A threonine at the start of a short helix marks this site on a gamma-glutamylcyclotransferase AIG2-like domain-containing protein from Pseudomonadota. The binder is a nanobody whose CDR3 loop lies against that threonine. All structures here are modelled, so read every effect on binding as a prediction rather than a measurement.

Target sequence: MSDKTEYLFSYGTLQDKVVQLANFGRELSGSADAMLGYEQSWVEITDPEVLATSGKTHHPILRPGSDSSVPIPGMVFQITPEELAAADSYEVSDYKRVSVVLQSGIEAWVYVSV

Starting nanobody: EVQLVESGGGLVQPGGSLRLSCAASGFTFRKYLDHWVRQAPGKGLEWIGRIDSDGSTNYAPSLKSLVTISRDNSKNTLYLQMNSLRAEDTATYYCVRSYRVGIDLFFLHWGQGTTVTVSS

Co-folded model of the target and the binder:
């Protein structure tokens, strides 16, 4: 059993409480923060049913940017190592997990472009 | 057009059981992650559980022993079986269709909700 705290930064829908519950079974404790040195890009949604039913064509992804890149707003959440492992199990293709220092100075995990 | 319509709500006594239905129309039911969520009066949303495309289920830990989610693909219908109902289970119950991108879920379609009242 581990009581170690991990930090996970989200710039996507994990910021919504319902998504937190759906992934982790609980609302997460978190605060507003931002990523530096990255820029937001977009990944095209290619699943025909998602396109036909939702109208969504793209979802956000972060790639390394420059020193002048605008900070990427999001939320940093406190999670357990077990919850971090679960999060890794959801990632399959376009994303990798990296450690960054957020605008606040917190060192956090984030999923960015491979 | 995708429509999700919940039914089966109503008044039930504590300790009772109830099965809610969610009829889906429009598009293939099996290709999405489908969820049940609820909202008690004056409270935030509470996730109950989901059923994945392969039929596997996951539930909120506090509800795991009390609920079962199932799907009948021939009827395009999602079910929520609830047992041992308590007053705190009084809520509007929604079925929700989602698309997953990693840790992000996009809740694409919500039903109108069906109300369950647990009262003696």
């Amino acid at each position: 059993m581990s009581d170690k705290t991990e930090y996970l930064f989200s710039y996507g829908t994990l910021q919504d409480k319902v998504v937190q519950l759906a992934n982790f079974g609980r609302e997460l404790s978190g605060s507003a923060d931002a990523m530096l040195g990255y820029e937001q890009s977009w990944v095209e949604i290619t699943d025909p049913e998602v396109l036909a039913t939702s109208g969504k064509t793209h979802h956000p992804i972060l790639r390394p940017g420059s020193d002048s890149s605008v900070p990427i707003p999001g939320m940093v959440f406190q999670i357990t190592p077990e919850e971090l492992a679960a999060a890794d199990s959801y990632e399959v293709s376009d994303y990798k997990r990296v450690s960054v220092v957020l605008q606040s100075g917190i060192e956090a995990w984030v999923y960015v472009s491979v | 057009e995708v429509q999700l319509v919940e039914s089966g709500g109503g008044l039930v006594q504590p300790g009772g059981s109830l099965r809610l239905s969610c009829a889906a129309s429009g598009f293939t039911f099996r290709k999405y992650l489908d969820h049940w969520v609820r909202q008690a009066p004056g409270k935030g949303l509470e996730w109950i559980g989901r059923i994945d495309s392969d039929g596997s289920t996951n539930y909120a830990p506090s509800l795991k022993s009390l609920v079962t989610i199932s799907r009948d693909n021939s009827k395009n219908t999602l079910y929520l079986q609830m047992n041992s109902l308590r007053a705190e289970d009084t809520a509007t119950y929604y079925c929700v269709r989602s698309y997953r991108v990693g840790i992000d879920l996009f809740f694409l379609h919500w039903g109108q909700g069906t109300t369950v009242t647990v009262s003696s």

The threonine is target T13. Numbering runs sequentially along each chain, without an antibody scheme. Mutated residues always belong to the nanobody, and the residues they contact belong to the target. Each design is built on and compared with the reference, the best sequence so far, and its mutations carry forward only if it ranks better.

Q: What does L105->I/F106->Y do in CDR3? L105 touches V19 and hydrogen-bonds to T13 through its backbone, while F106 rests against T13, K56 and H59.

A: The modelled interface improves, and this becomes the reference. I105 keeps the leucine's contacts and adds A22, while Y106 retains T13 and K56. Either mutation could be responsible.

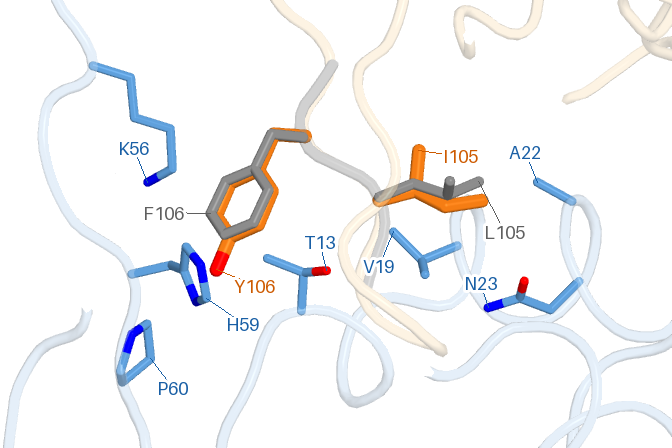
L105->I/F106->Y, with old side chains in gray, new ones in orange, and target residues including T13, V19 and K56 in blue. In every panel, a dashed line is a polar contact in that particular model; some don't hold up in repeat predictions, and the text doesn't count them.

Q: What about F27->S/D104->S? F27 in CDR1 grazes E49. D104 in CDR3 lies against G12 and T13 and hydrogen-bonds to the backbone of T13 and L14.

A: Predicted affinity decreases. S27 still grazes E49, while S104 loses the hydrogen bonds and only brushes T13. The cost could lie there or in altered CDR1 packing.

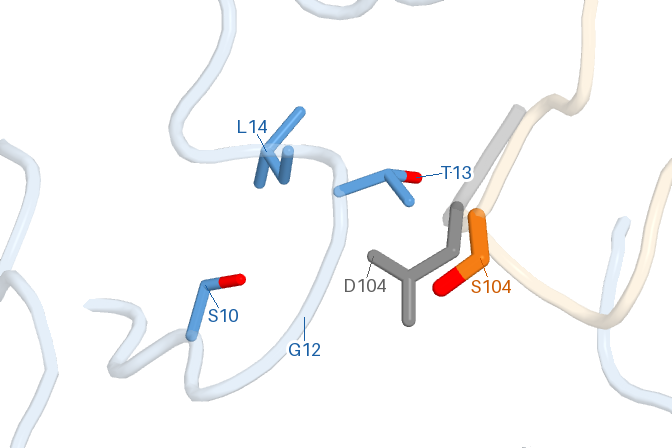
D104->S beside target G12, T13 and L14.

Q: How does R30->S/I103->A fare? R30 in CDR1 has no lasting contact. I103 in CDR3 nestles among L14, A87 and Y111, its backbone hydrogen-bonded to N23.

A: It ranks worse. S30 stays unengaged, and A103 keeps only the backbone bond, probably leaving a hydrophobic pocket underfilled.

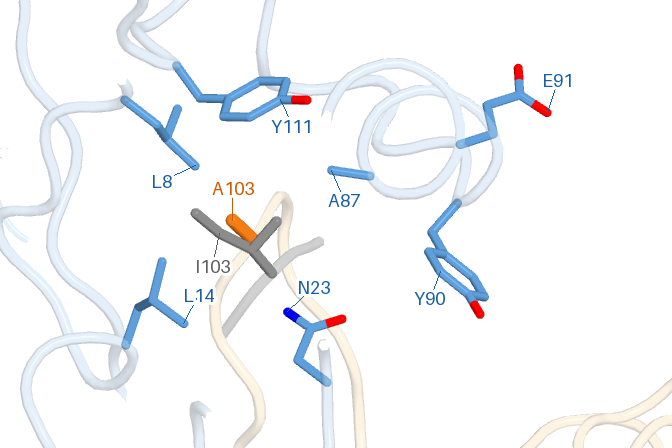
I103->A among target L14, A87 and Y111.

Q: What follows from F27->K/Y106->N? F27 skims E49, and Y106 leans on T13 and K56.

A: The modelled interaction gets weaker. K27 has no stable partner, N106 hydrogen-bonds to T13 and N23 and touches V19, and the nanobody shifts position. The new bonds may not repay the loss of aromatic packing.

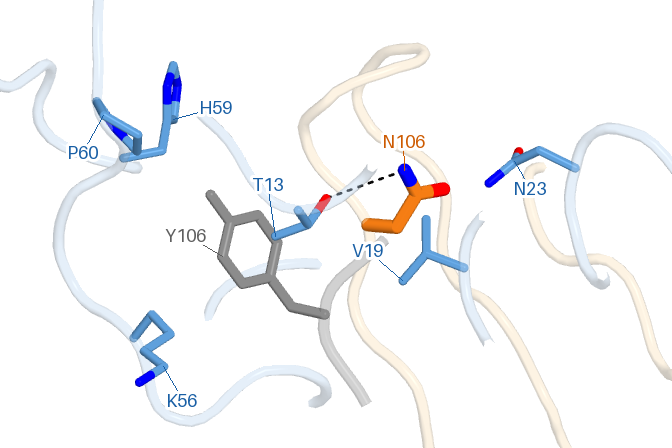
Y106->N near target T13, V19, N23 and K56.

Q: And F107->M/H109->Q in CDR3? F107 covers V18 and V19, while H109 touches T53 and S54 and hydrogen-bonds to the T53 backbone.

A: Predicted affinity is about unchanged, so the reference stays. M107 keeps V18, and Q109 hardly reaches T53, suggesting that these positions tolerate some variation.

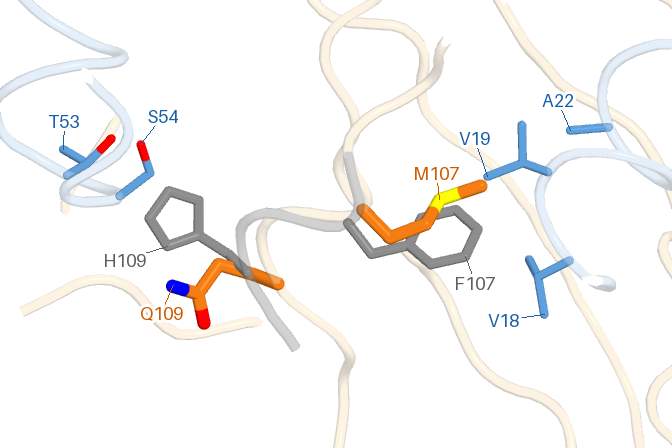
F107->M/H109->Q with target V18, V19, T53 and S54.

Q: What happens with F27->Y/I103->T? F27 brushes E49, and I103 occupies the pocket of L14, A87 and Y111.

A: The result is a predicted loss. Y27 makes no lasting contact. T103 keeps A87, Y111 and the backbone bond but loses L14, so a smaller, more polar side chain may suit this pocket poorly.

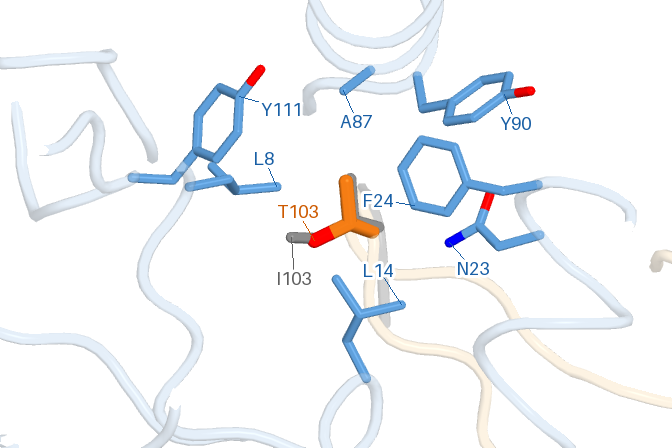
I103->T among target L14, A87 and Y111.

Q: How does R50->N/N58->I in CDR2 compare? R50 hydrogen-bonds to the A22 backbone, and N58 has no regular partner.

A: Predicted affinity increases, and both mutations join the reference. N50 preserves the bond to A22, while I58 settles against N23. That added packing may help, although neither mutation is tested alone.

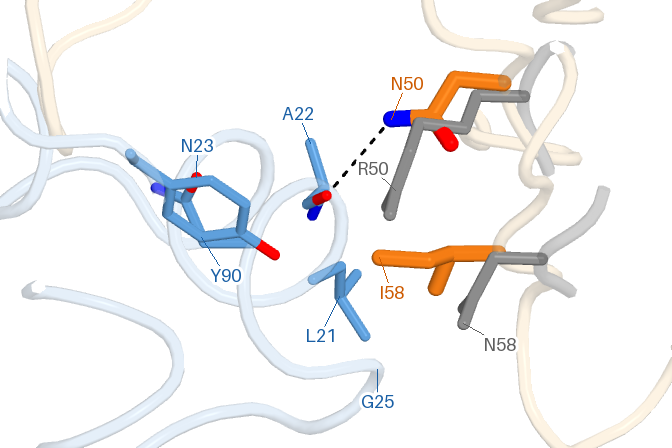
R50->N/N58->I beside target A22 and N23.

Q: What comes of F29->Y/I105->P? F29 in CDR1 has no stable contact. I105 touches V19 and A22, with its backbone bonded to T13.

A: The design ranks far worse, and no reliable bound arrangement emerges. Proline lacks an amide hydrogen and restricts the backbone, so it could disrupt the T13 bond or the loop's shape. Y29 may also contribute.

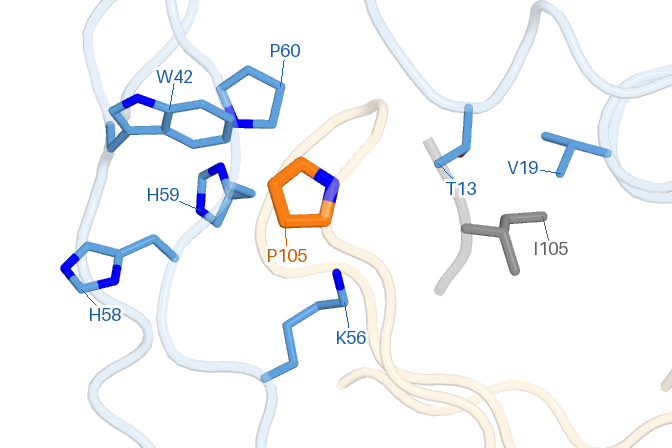
I105->P laid onto the reference pose, near target T13, V19 and H59.

Q: What does I105->F do alone, replacing the isoleucine against V19 and A22?

A: The modelled interface deteriorates. F105 keeps those contacts and the T13 bond, and also reaches N23. Its contacts do not explain the result, though the ring may be too bulky here.

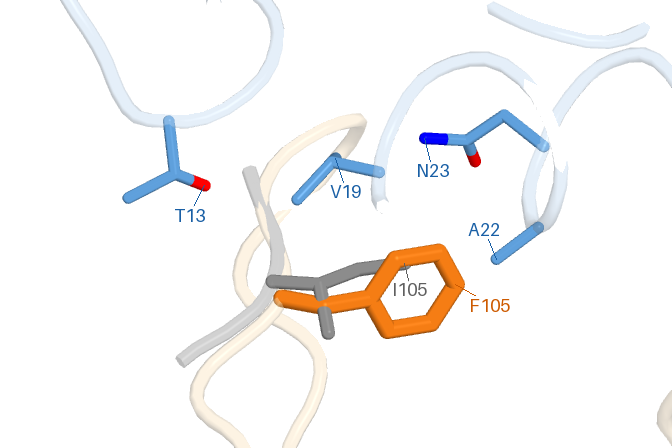
I105->F with target T13, V19, A22 and N23.

Q: What about R100->K/D104->P? R100 in CDR3 hydrogen-bonds to N23 and lies against Y90, while D104 bonds to the backbone of T13 and L14.

A: There is a large predicted loss. The nanobody's placement is too uncertain to assign contacts. Proline may distort CDR3, and lysine may not reproduce arginine's hydrogen-bond geometry.

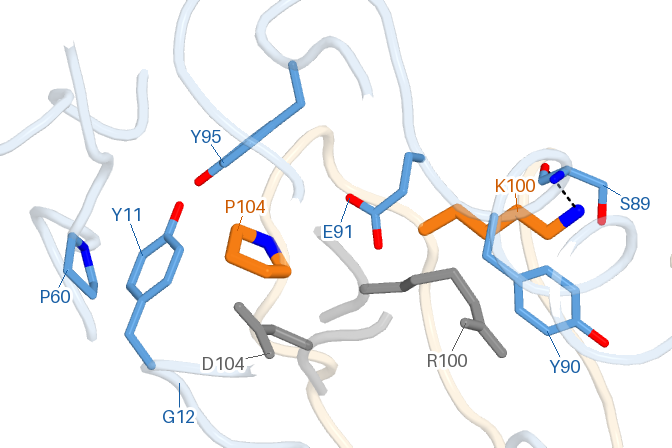
R100->K/D104->P near target G12, Y90 and E91.

Q: Where does Y99->F/R100->T rank? Y99 in CDR3 contacts I45 and V50, and R100 spans N23 and Y90.

A: It ranks far worse. F99 retains only I45, and T100 loses both of the arginine's partners. Threonine's short reach is a likely cause, but the missing tyrosine hydroxyl could matter too.

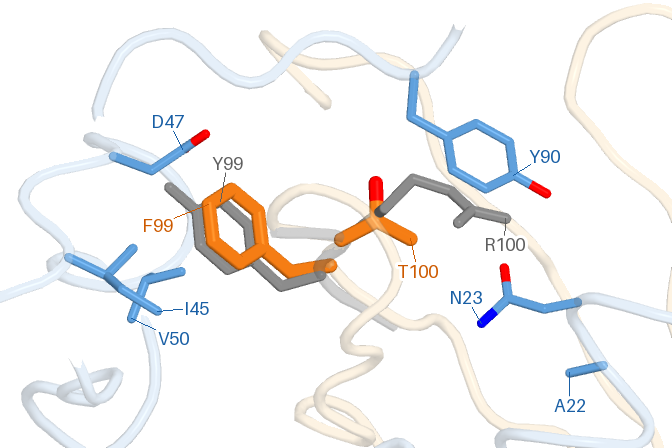
Y99->F/R100->T with target N23, I45, V50 and Y90.

Q: What is the effect of V101->T/I103->Q? V101 in CDR3 sits against H59 and Y95, and I103 against L14, A87 and Y111.

A: The modelled interaction gets weaker. T101 loses Y95, whereas Q103 keeps the pocket contacts and adds a hydrogen bond to E91. Burying polar groups probably costs more than that bond returns.

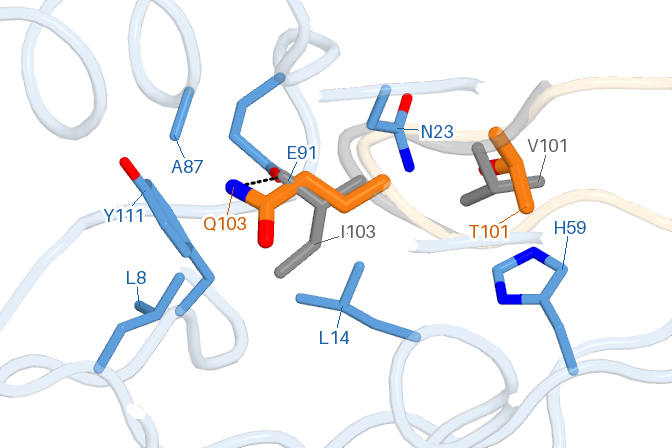
V101->T/I103->Q near target L14, H59, E91 and Y111.

Q: How does D104->S fare by itself, replacing the aspartate bonded to the T13 and L14 backbone?

A: It ranks about the same and is not kept. S104 merely grazes G12 and T13. The aspartate's bonds may only offset the cost of removing its charge from water. This points to F27->S in the earlier pairing, although the reference has since changed.

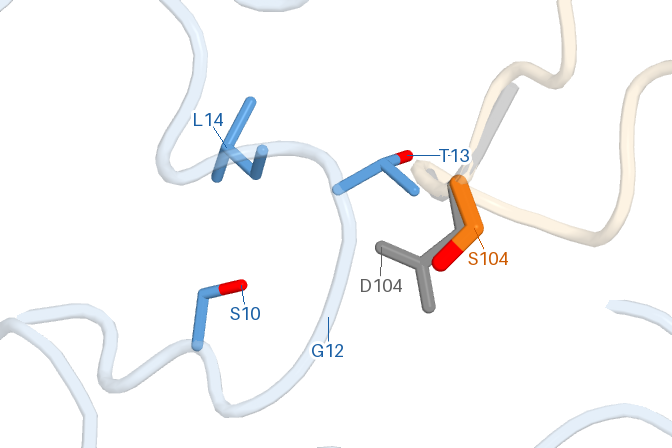
D104->S with target S10, G12, T13 and L14.

Q: And T28->I/I58->Y? T28 in CDR1 lightly touches E49, and I58 rests on N23.

A: Predicted affinity decreases. I28 has no lasting contact, Y58 meets G25 instead of N23, and nanobody N50 loses its bond to A22. The larger ring may displace CDR2.

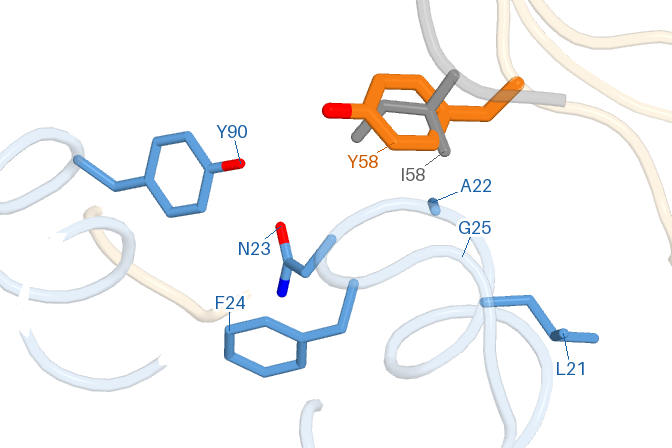
I58->Y near target A22, N23 and G25.

Q: What does I103->A do alone, where isoleucine meets L14, A87 and Y111?

A: The modelled interface deteriorates. A103 keeps its backbone bond to N23 but loses the pocket contacts. With no other contacts changing, hydrophobic filling is the likely explanation.

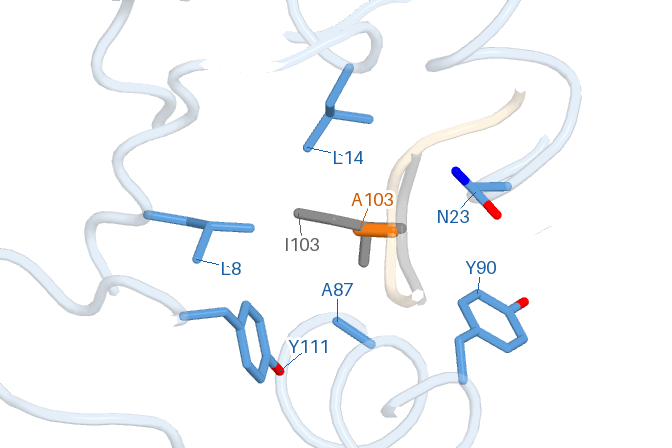
I103->A with target L14, N23, A87 and Y111.

Q: What follows from Y99->R/Y106->K? Y99 touches I45 and V50, and Y106 now lies against T13, K56 and H59.

A: A predicted loss follows. R99 forms a salt bridge with D47, while K106 only skims H58. The charge pair apparently cannot replace the packing of the rings.

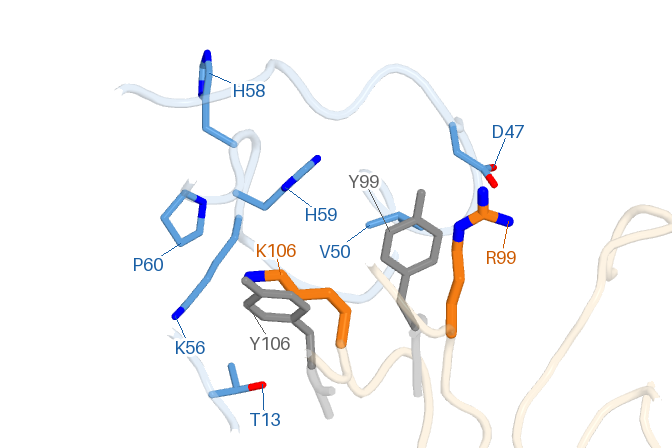
Y99->R/Y106->K near target D47, V50, H58 and H59.

Q: How does I105->L compare? I105 contacts V19 and A22 and bonds to T13 through its backbone.

A: The modelled interaction gets stronger, and the starting leucine returns to the reference. L105 keeps T13 and V19 but gives up A22, so shape probably matters more than extra contact. This suggests that F106->Y drove the first design's predicted gain.

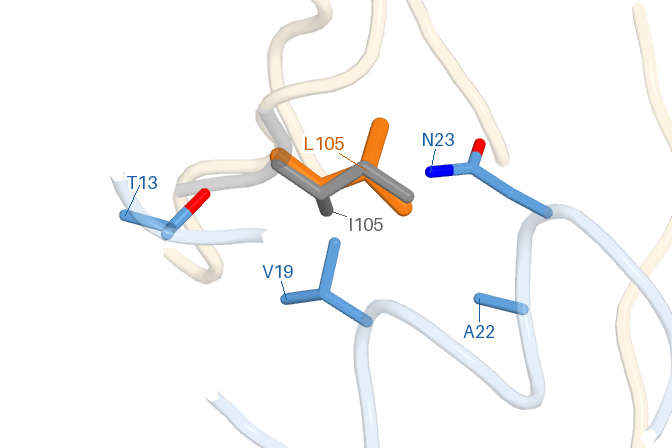
I105->L beside target T13, V19 and A22.

Q: What happens with R100->L/G102->S? R100 engages N23 and Y90, while G102 in CDR3 just brushes Y90, E91 and V92.

A: Predicted affinity decreases sharply. L100 keeps Y90 but loses the N23 bond, S102 meets Y95, and nanobody I58 also loses N23. The missing bond, or a side chain where the loop favors glycine, could be responsible.

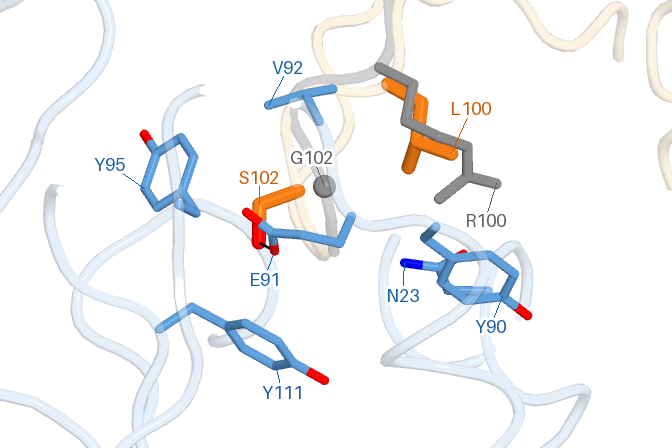
R100->L/G102->S near target N23, Y90 and Y95.

The best design overall carries R50->N/N58->I/F106->Y. It ranks far better than the start, and its interface is predicted with confidence.

Final nanobody: EVQLVESGGGLVQPGGSLRLSCAASGFTFRKYLDHWVRQAPGKGLEWIGNIDSDGSTIYAPSLKSLVTISRDNSKNTLYLQMNSLRAEDTATYYCVRSYRVGIDLYFLHWGQGTTVTVSS

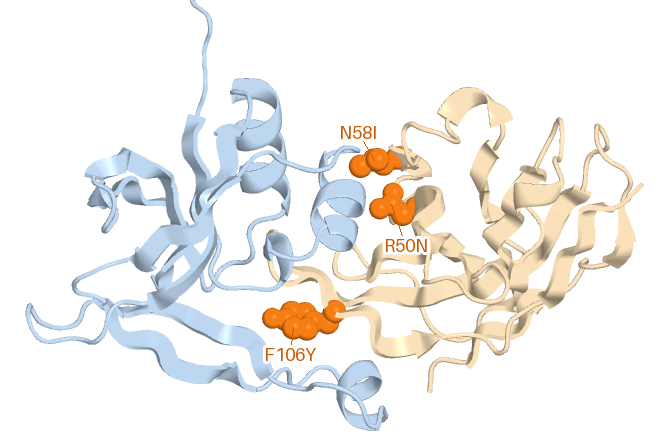
The final complex, with the target in pale blue, the nanobody in pale orange, and side chains that differ from the start as orange spheres.

The predictions favor an interface carried mainly by CDR3. Nanobody position 103 wants a hydrophobic side chain large enough to reach target L14, A87 and Y111. Position 105 prefers leucine to isoleucine or phenylalanine, with its backbone bonded to target T13. Paired mutations support, less directly, keeping nanobody R100 against target N23 and Y90, tyrosines at 99 and 106, valine at 101 and glycine at 102. In CDR2, N50 and I58 together suit target A22 and N23.

Nanobody positions 104, 107 and 109 tolerate serine, methionine and glutamine, respectively. The predictions disfavor small or polar residues at 103, and designs that put proline at 104 or 105 or replace F27 or R100, although those last effects are never isolated from a second mutation.